# Reading an antibody interface, side chain by side chain

Our target was a cupin type-1 domain-containing protein from Verticillium: MEPAPTPPPSADAQHYPKHFPNMLKSYRPSDHDAFRRVLWTGLHSQLTTITVPEGGNMVEDIQSADQTITITTGSALAQVGSRNSPRQQALRAGDMLTVPAGAPCELVNTGPMPLGVLLVTSW

We began with this antibody Fv, its heavy chain (HC) and light chain (LC) each numbered sequentially: VH: QVQLVQSGAEVKKPGASVKVSCKASGYTFTNYYIEWVRQAPRQGLEWMGEITPKDGSTRLNQKFKDRVTMTRDTSTSTVYMELSSLRSEDTAVYYCARSSLILRLAYWGQGTLVTVSS VL: DIVMTQTPLSLSVTPGQPASISCRSSQSLVNKNGFTSLYWYLHKPGQPPQLLIYEASNRFSGVPDRFSGSGSGTDFTLKISRVEAEDVGVYYCMQGWEDPDTFGGGTKVEIK

Folding the sequences together gives this model.
């Protein structure tokens, strides 16, 4: 899980909106490792952008927080849940996948281009 | 670079035990499973079991359940497979391999030859 | 245990020609969503096995596009569109559907 928020020193500091123009340009693809960038951490949520290179994967292990995964570019094969009760789903740009707290999750980039992912973690 | 480096070859007598190590590097050790596969001379591949390094839990092939123990040390990113009550038919190359939920046995160690002879 | 049966036991192939390896499971490996826990590995002499195909039809990272996997239910095929010298070795299918995970008996591919 991403770090739990500490009690804010001031509620005003954490409640101002933050604008992220052209979020996909802030991504820097790397070799076969997923590249993650936390863009914003609010009181109850965190926004992260992730790029998974061709042939790569990302693993989101069991956390105490729900996750919402949106595919912005490319295609993936996703698995949610343990091997005893797996749920697999093919995903492409525009698809969204929710992962409940406590469920392991993996996405594998199945396409020829970098896989773009927006991740919202909610607690 | 994902790397799995195994301990060296072993020669054992029947009835003894062997413990093979597999040191992982180049990734977050607790995010992936480690599985063990062996190959006897002139035979195919045989799955032995897996360990989940995060909590140390295992899934073991029932054929070996009473004789195999798998453990890990997260501080050294190392897994161990111990096979006891060795028999001549346990002569084989033993491999560790890293698995994710989808990418099973995707990265392999170099293998460890265990020879059991009297 | 799920039995994985590979045919043929060996292939001798002229370089540049196609090769096809069959793997049959004793029970279905396809879930209701159509996804399949079937894998292909290549074991070259002097090297550890390497993953070629995951989930029946997806090429692993770095695997040339001359390799393709297909199949449904209990019948699966690995195809090499143009065999090269570096493709020599023993090919194995594996099911990950239920414990214990099991491999096929292997198919040796040689260049003639």
């Amino acid at each position: 899980m991403e770090p739990a928020p500490t009690p804010p020193p001031s509620a005003d500091a954490q409640h101002y909106p933050k604008h992220f123009p052209n979020m996909l340009k802030s991504y820097r693809p790397s070799d076969h490792d997923a590249f993650r960038r936390v863009l914003w951490t609010g009181l109850h949520s965190q926004l992260t952008t992730i790029t998974v290179p061709e042939g790569g994967n990302m693993v989101e292990d069991i956390q105490s927080a729900d996750q919402t995964i949106t595919i912005t570019t490319g295609s993936a094969l996703a698995q949610v849940g343990s091997r005893n009760s797996p749920r697999q789903q093919a995903l492409r740009a525009g698809d969204m996948l929710t992962v409940p707290a406590g469920a392991p999750c993996e996405l594998v980039n199945t396409g020829p281009m970098p896989l773009g992912v927006l991740l919202v973690t909610s607690w | 670079q994902v790397q799995l480096v195994q301990s060296g070859a072993e020669v054992k007598k029947p009835g003894a035990s062997v413990k093979v190590s597999c040191k992982a590097s180049g990734y977050t050790f607790t995010n992936y499973y480690i599985e063990w596969v062996r190959q006897a001379p002139r035979q195919g591949l045989e799955w032995m079991g897996e360990i989940t390094p995060k909590d140390g839990s295992t899934r073991l092939n029932q054929k070996f359940k009473d004789r195999v123990t798998m453990t890990r040390d997260t501080s050294t990113s190392t897994v161990y497979m111990e096979l006891s009550s060795l028999r001549s038919e346990d002569t084989a190359v033993y491999y560790c391999a890293r698995s994710s939920l989808i990418l099973r046995l995707a990265y392999w160690g170099q293998g460890t030859l265990v020879t059991v002879s009297s | 245990d799920i039995v994985m049966t590979q045919t043929p036991l060996s292939l001798s192939v002229t370089p540049g020609q196609p090769a096809s390896i069959s793997c049959r499971s004793s029970q279905s490996l396809v879930n209701k969503n159509g996804f399949t826990s079937l894998y292909w590995y290549l074991h070259k002499p002097g090297q550890p096995p390497q993953l070629l195909i995951y989930e029946a039809s997806n090429r692993f990272s770095g695997v040339p596009d001359r390799f393709s996997g297909s199949g449904s239910g209990t019948d699966f095929t690995l195809k090499i569109s143009r065999v090269e010298a570096e493709d020599v070795g023993v090919y194995y299918c594996m099911q990950g559907w239920e414990d214990p995970d099991t491999f096929g008996g292997g198919t040796k591919v040689e260049i003639k």

Every structure and every change in binding came from computation, not from measurement.

## The heavy chain against target E106, R83 and D61

Consider HC S100→N, in CDR-H3, where the serine made a hydrogen bond to target E106. Relative to the starting design, our incumbent, predicted affinity was sharply lowered. The candidate could not be placed reliably on the target, so we can only infer that the longer asparagine fitted poorly where a small hydroxyl had served.

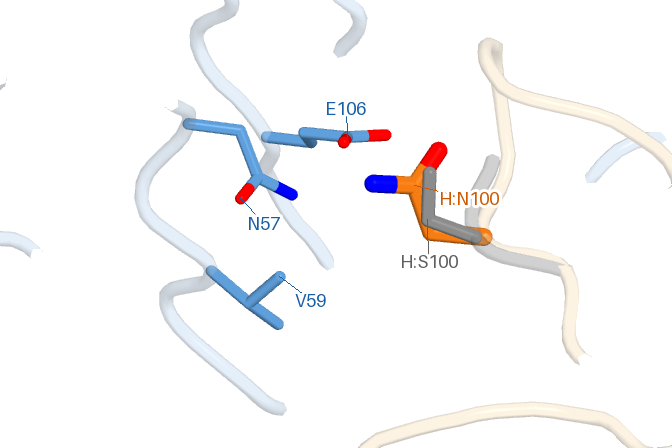
HC S100→N is laid onto the incumbent's pose, with the old side chain in gray, the new one in orange, and target N57, V59 and E106 in blue. The close-ups each come from a single predicted structure, whose polar contacts are dashed; a bond that most other predictions lack is treated as absent in the text.

The next candidate carried HC E35→Q, in CDR-H1, where the glutamate only grazed target R83. Under this mutation, modelled binding was essentially unaffected, and the incumbent stayed. The glutamine made no lasting contact, while HC R59 came to rest against target R83 and HC R104 stopped doing so. The charge was probably dispensable because HC E50 already supplied a salt bridge to that arginine.

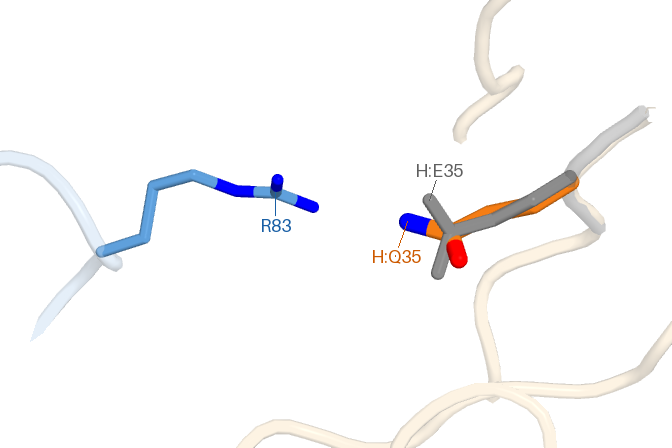
HC E35→Q is shown with target R83.

With HC K54→F, in CDR-H2, an aromatic ring replaced a lysine that formed a salt bridge with target D61. In silico, this candidate's affinity declined relative to the incumbent. The phenylalanine merely brushed target Q63, and packing was lost between HC Y33 and target R83 and between LC F35 and target A90. The likely cost was the charge pair, which a neutral ring could not replace.

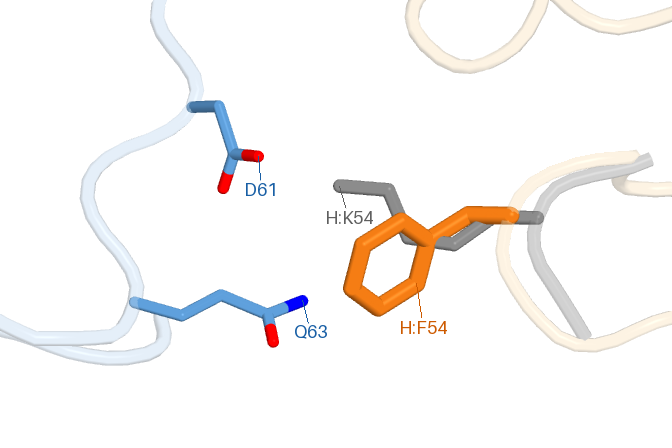
HC K54→F appears beside target D61 and Q63.

## The target strand through E106 and V108

Now take HC L101→H, in CDR-H3. The leucine lay against target Q79, P104, C105 and E106, with a backbone hydrogen bond to E106. Predicted affinity was lowered relative to the incumbent. Histidine kept the backbone bond but none of the packing, while HC I102 lost target A78 and HC R104 moved off target R83. This patch seemed to prefer an aliphatic side chain to a polar one.

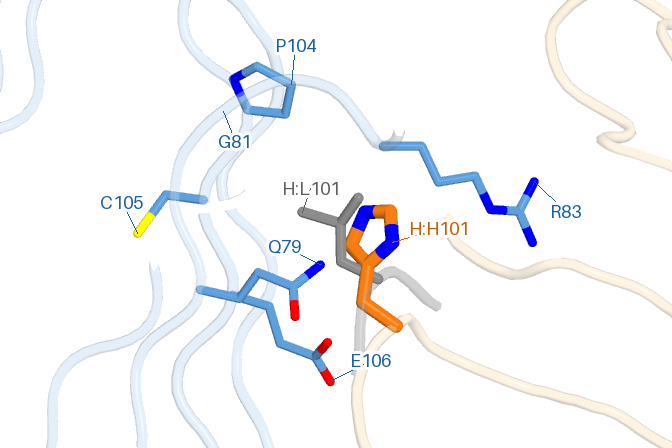
HC L101→H is shown among target Q79, P104, C105 and E106.

LC Y54→F removed the hydroxyl from a framework tyrosine that rested on target V108. Computed binding was about the same, and the mutation was not kept. The ring still met target V108 and also reached G55, suggesting that the hydroxyl mattered little. Elsewhere, HC L101 traded its packing on target P104, C105 and E106 for R83, HC N31 met target V59, and LC N58 met target T110.

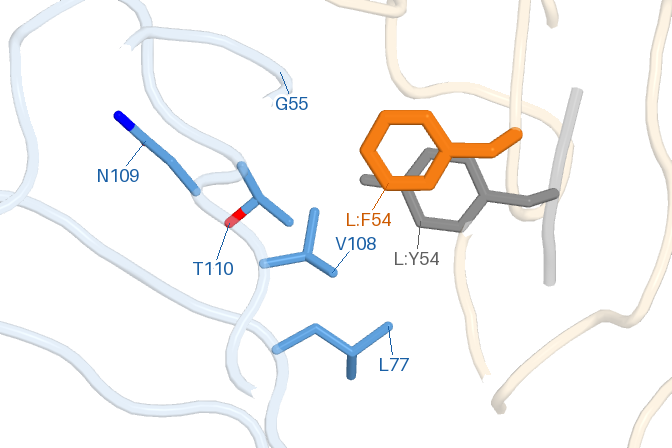
LC Y54→F is drawn with target G55, V108 and T110.

HC I102→Y changed a CDR-H3 residue nestled among target L77, A78, Q79, E106 and V108, with its own backbone hydrogen bond to E106. In silico, affinity fell below the incumbent's. The tyrosine lost target A78 but added hydrogen bonds to Q79 and Q88, and others formed from HC S100 to target N57 and from LC Y54 to the backbone of target N109.

HC L101 shifted as it had in the previous candidate, so that shift alone was an unlikely explanation. More plausibly, the bulky ring fitted less snugly than isoleucine, and the new hydrogen bonds did not compensate.

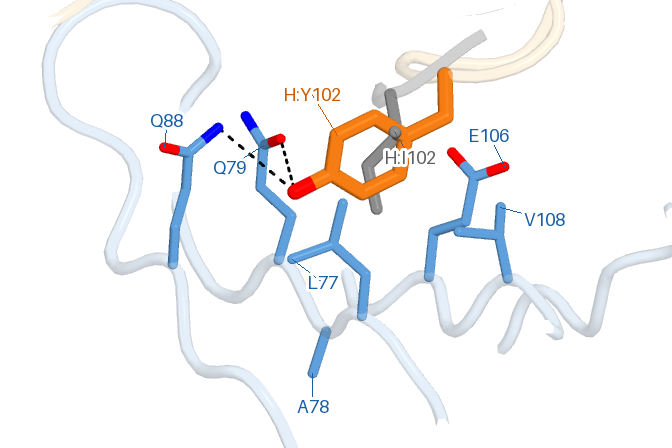
HC I102→Y is shown among target L77, A78, Q79, Q88, E106 and V108.

Consider its neighbor, where HC L103→G removed a side chain that leaned on target N57 and V108. Predicted affinity dropped far below the incumbent's. No trustworthy bound arrangement emerged, but glycine presumably gave up the packing and may also have loosened the loop.

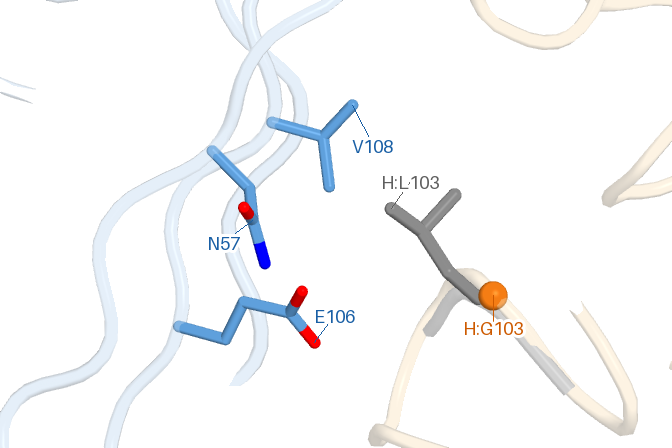
HC L103→G is laid onto the incumbent's pose near target N57, E106 and V108.

HC L101→E returned us to the leucine that covered target Q79, P104, C105 and E106. Under this mutation, predicted binding was far worse. There was no dependable structure to inspect. As with histidine, a polar group had replaced a greasy one, and a negative charge beside target E106 probably added repulsion.

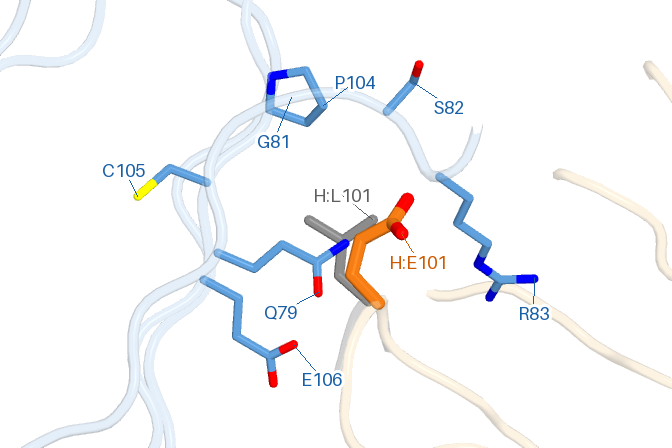
HC L101→E is laid onto the incumbent's pose near target Q79, P104, C105 and E106.

HC L103→V shortened the leucine that touched target N57 and V108. In silico, affinity declined against the incumbent. Valine kept target N57 but no longer reached V108. HC I102 also lost target L77 and A78, and the salt bridge from HC K54 to target D61 broke. Together with glycine, this suggested that reach mattered here: the more side chain was removed, the larger the penalty.

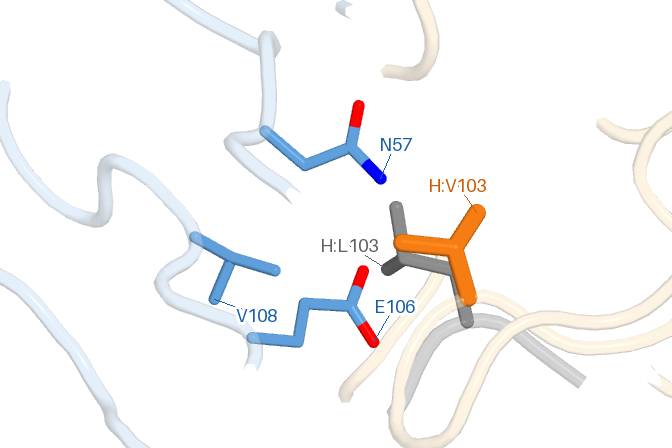
HC L103→V appears with target N57, E106 and V108.

## The target stretch from G55 to V59

Now consider HC Y32→F, in CDR-H1, where the tyrosine sat against target V59. Relative to the incumbent, computed affinity was greatly lowered. The complex could not be modelled with confidence, and the original contacts did not explain why losing a hydroxyl should cost so much.

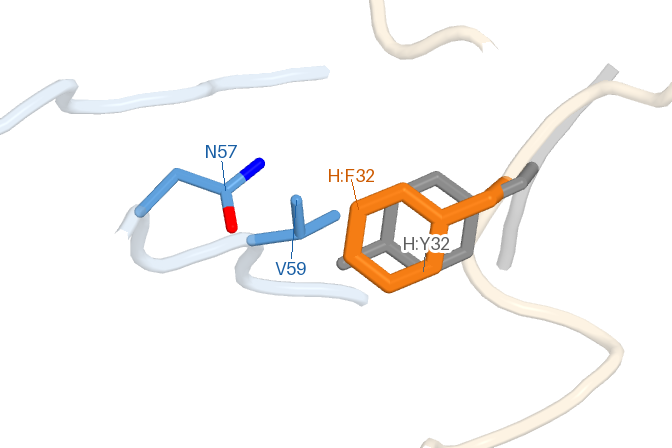
HC Y32→F is shown with target N57 and V59.

LC S61→R put a long, charged side chain in CDR-L2, where the serine touched target G55. Under this mutation, predicted binding was much the same, so the incumbent stood. Arginine touched the same glycine, and HC R59 gained packing against target R83. The added length probably pointed into solvent.

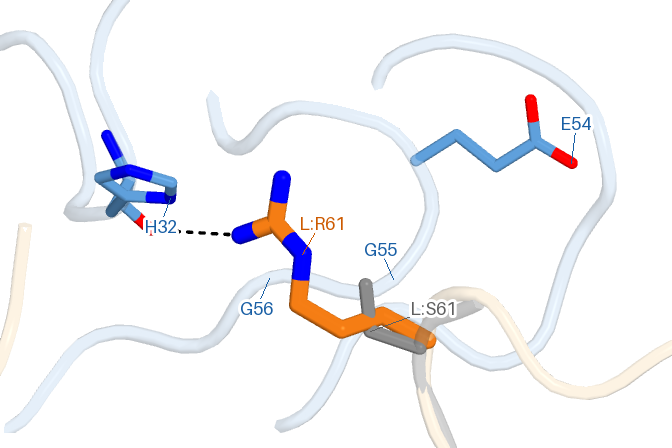
LC S61→R is drawn near target H32, E54, G55 and G56.

## Target L77, T110 and the stretch from R83 to Q88

Also in CDR-L2, LC N58→Y replaced an asparagine that scarcely reached target T110. In silico, affinity improved, and this candidate became the incumbent. The tyrosine packed against both target L77 and T110, while LC F35 left target L77, Q89 and A90 for P86. The larger ring likely bridged a gap and covered nonpolar surface beyond the asparagine's reach.

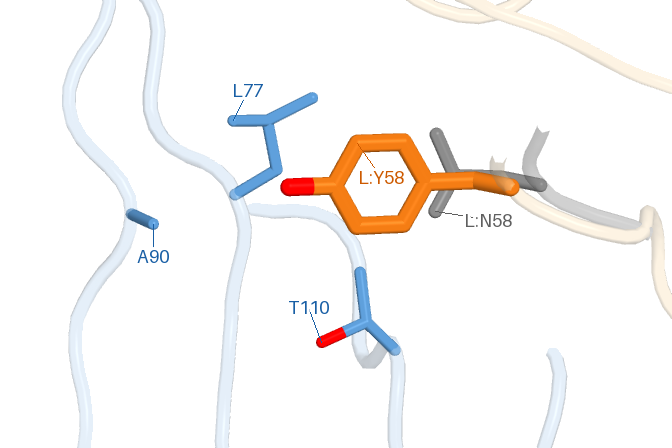
LC N58→Y is shown with target L77, A90 and T110.

On that background, consider HC R104→Q. This CDR-H3 arginine pressed against target R83, placing like charges close together. Relative to the new incumbent, predicted affinity was neither clearly raised nor lowered, and the mutation was left behind. Glutamine had no persistent target contact, while HC N31 picked up target V59. Any relief from repulsion may have been offset by the lost packing.

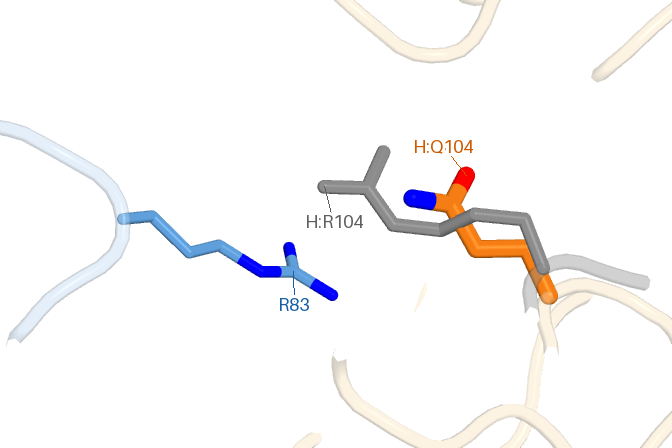
HC R104→Q appears beside target R83.

LC N33→D introduced a negative charge in CDR-L1, where the asparagine only skimmed target R87 and Q88. Under this mutation, modelled binding was better, and the candidate took over as incumbent. The aspartate packed against both residues, forming a salt bridge with target R87 and a hydrogen bond to the backbone of Q88, while LC F35 let go of target P86. Since the side chain hardly changed in size, charge complementarity was the likely reason.

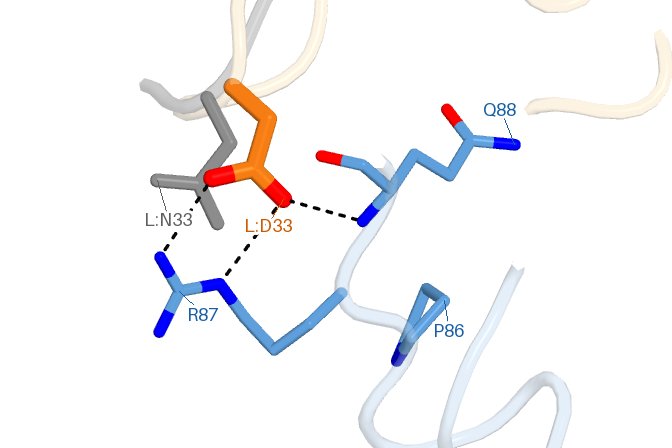
LC N33→D is shown with target P86, R87 and Q88.

## The interface as a whole

The best design carried LC N58→Y + LC N33→D and was predicted to bind far better than the start: VH: QVQLVQSGAEVKKPGASVKVSCKASGYTFTNYYIEWVRQAPRQGLEWMGEITPKDGSTRLNQKFKDRVTMTRDTSTSTVYMELSSLRSEDTAVYYCARSSLILRLAYWGQGTLVTVSS VL: DIVMTQTPLSLSVTPGQPASISCRSSQSLVNKDGFTSLYWYLHKPGQPPQLLIYEASYRFSGVPDRFSGSGSGTDFTLKISRVEAEDVGVYYCMQGWEDPDTFGGGTKVEIK

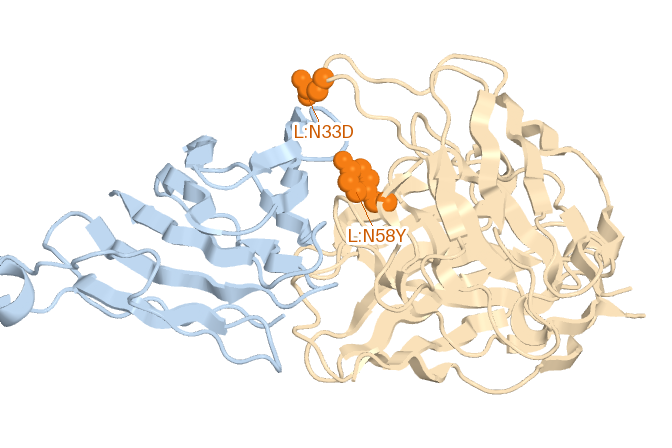
The whole final complex is shown with the target in pale blue, the binder in pale orange, and the side chains that differ from the start as orange spheres.

So what did this target want from a binder? In the confidently modelled final complex, CDR-H3 lay at the center, with backbone hydrogen bonds to target E106. There the predictions favored a small serine at HC 100, followed by aliphatic side chains of a particular size: leucine at HC 101, isoleucine at HC 102 and leucine at HC 103.

Around that center, they favored tyrosine at HC 32 against target V59, tyrosine at LC 58 over target L77 and T110, and complementary charges, with HC K54 facing target D61 and LC D33 facing target R87. In the final model, HC E35 and E50 paired with target R83, and LC F35 again covered target L77 and Q88 through A90, although HC E50 and LC F35 were never varied.

The predictions tolerated the mutations tried at HC 35, HC 104, LC 54 and LC 61. They argued against enlarging HC 100 or HC 102, placing polarity or charge at HC 101, shortening HC 103, removing the hydroxyl from HC Y32, or trading the charge of HC K54 for a ring.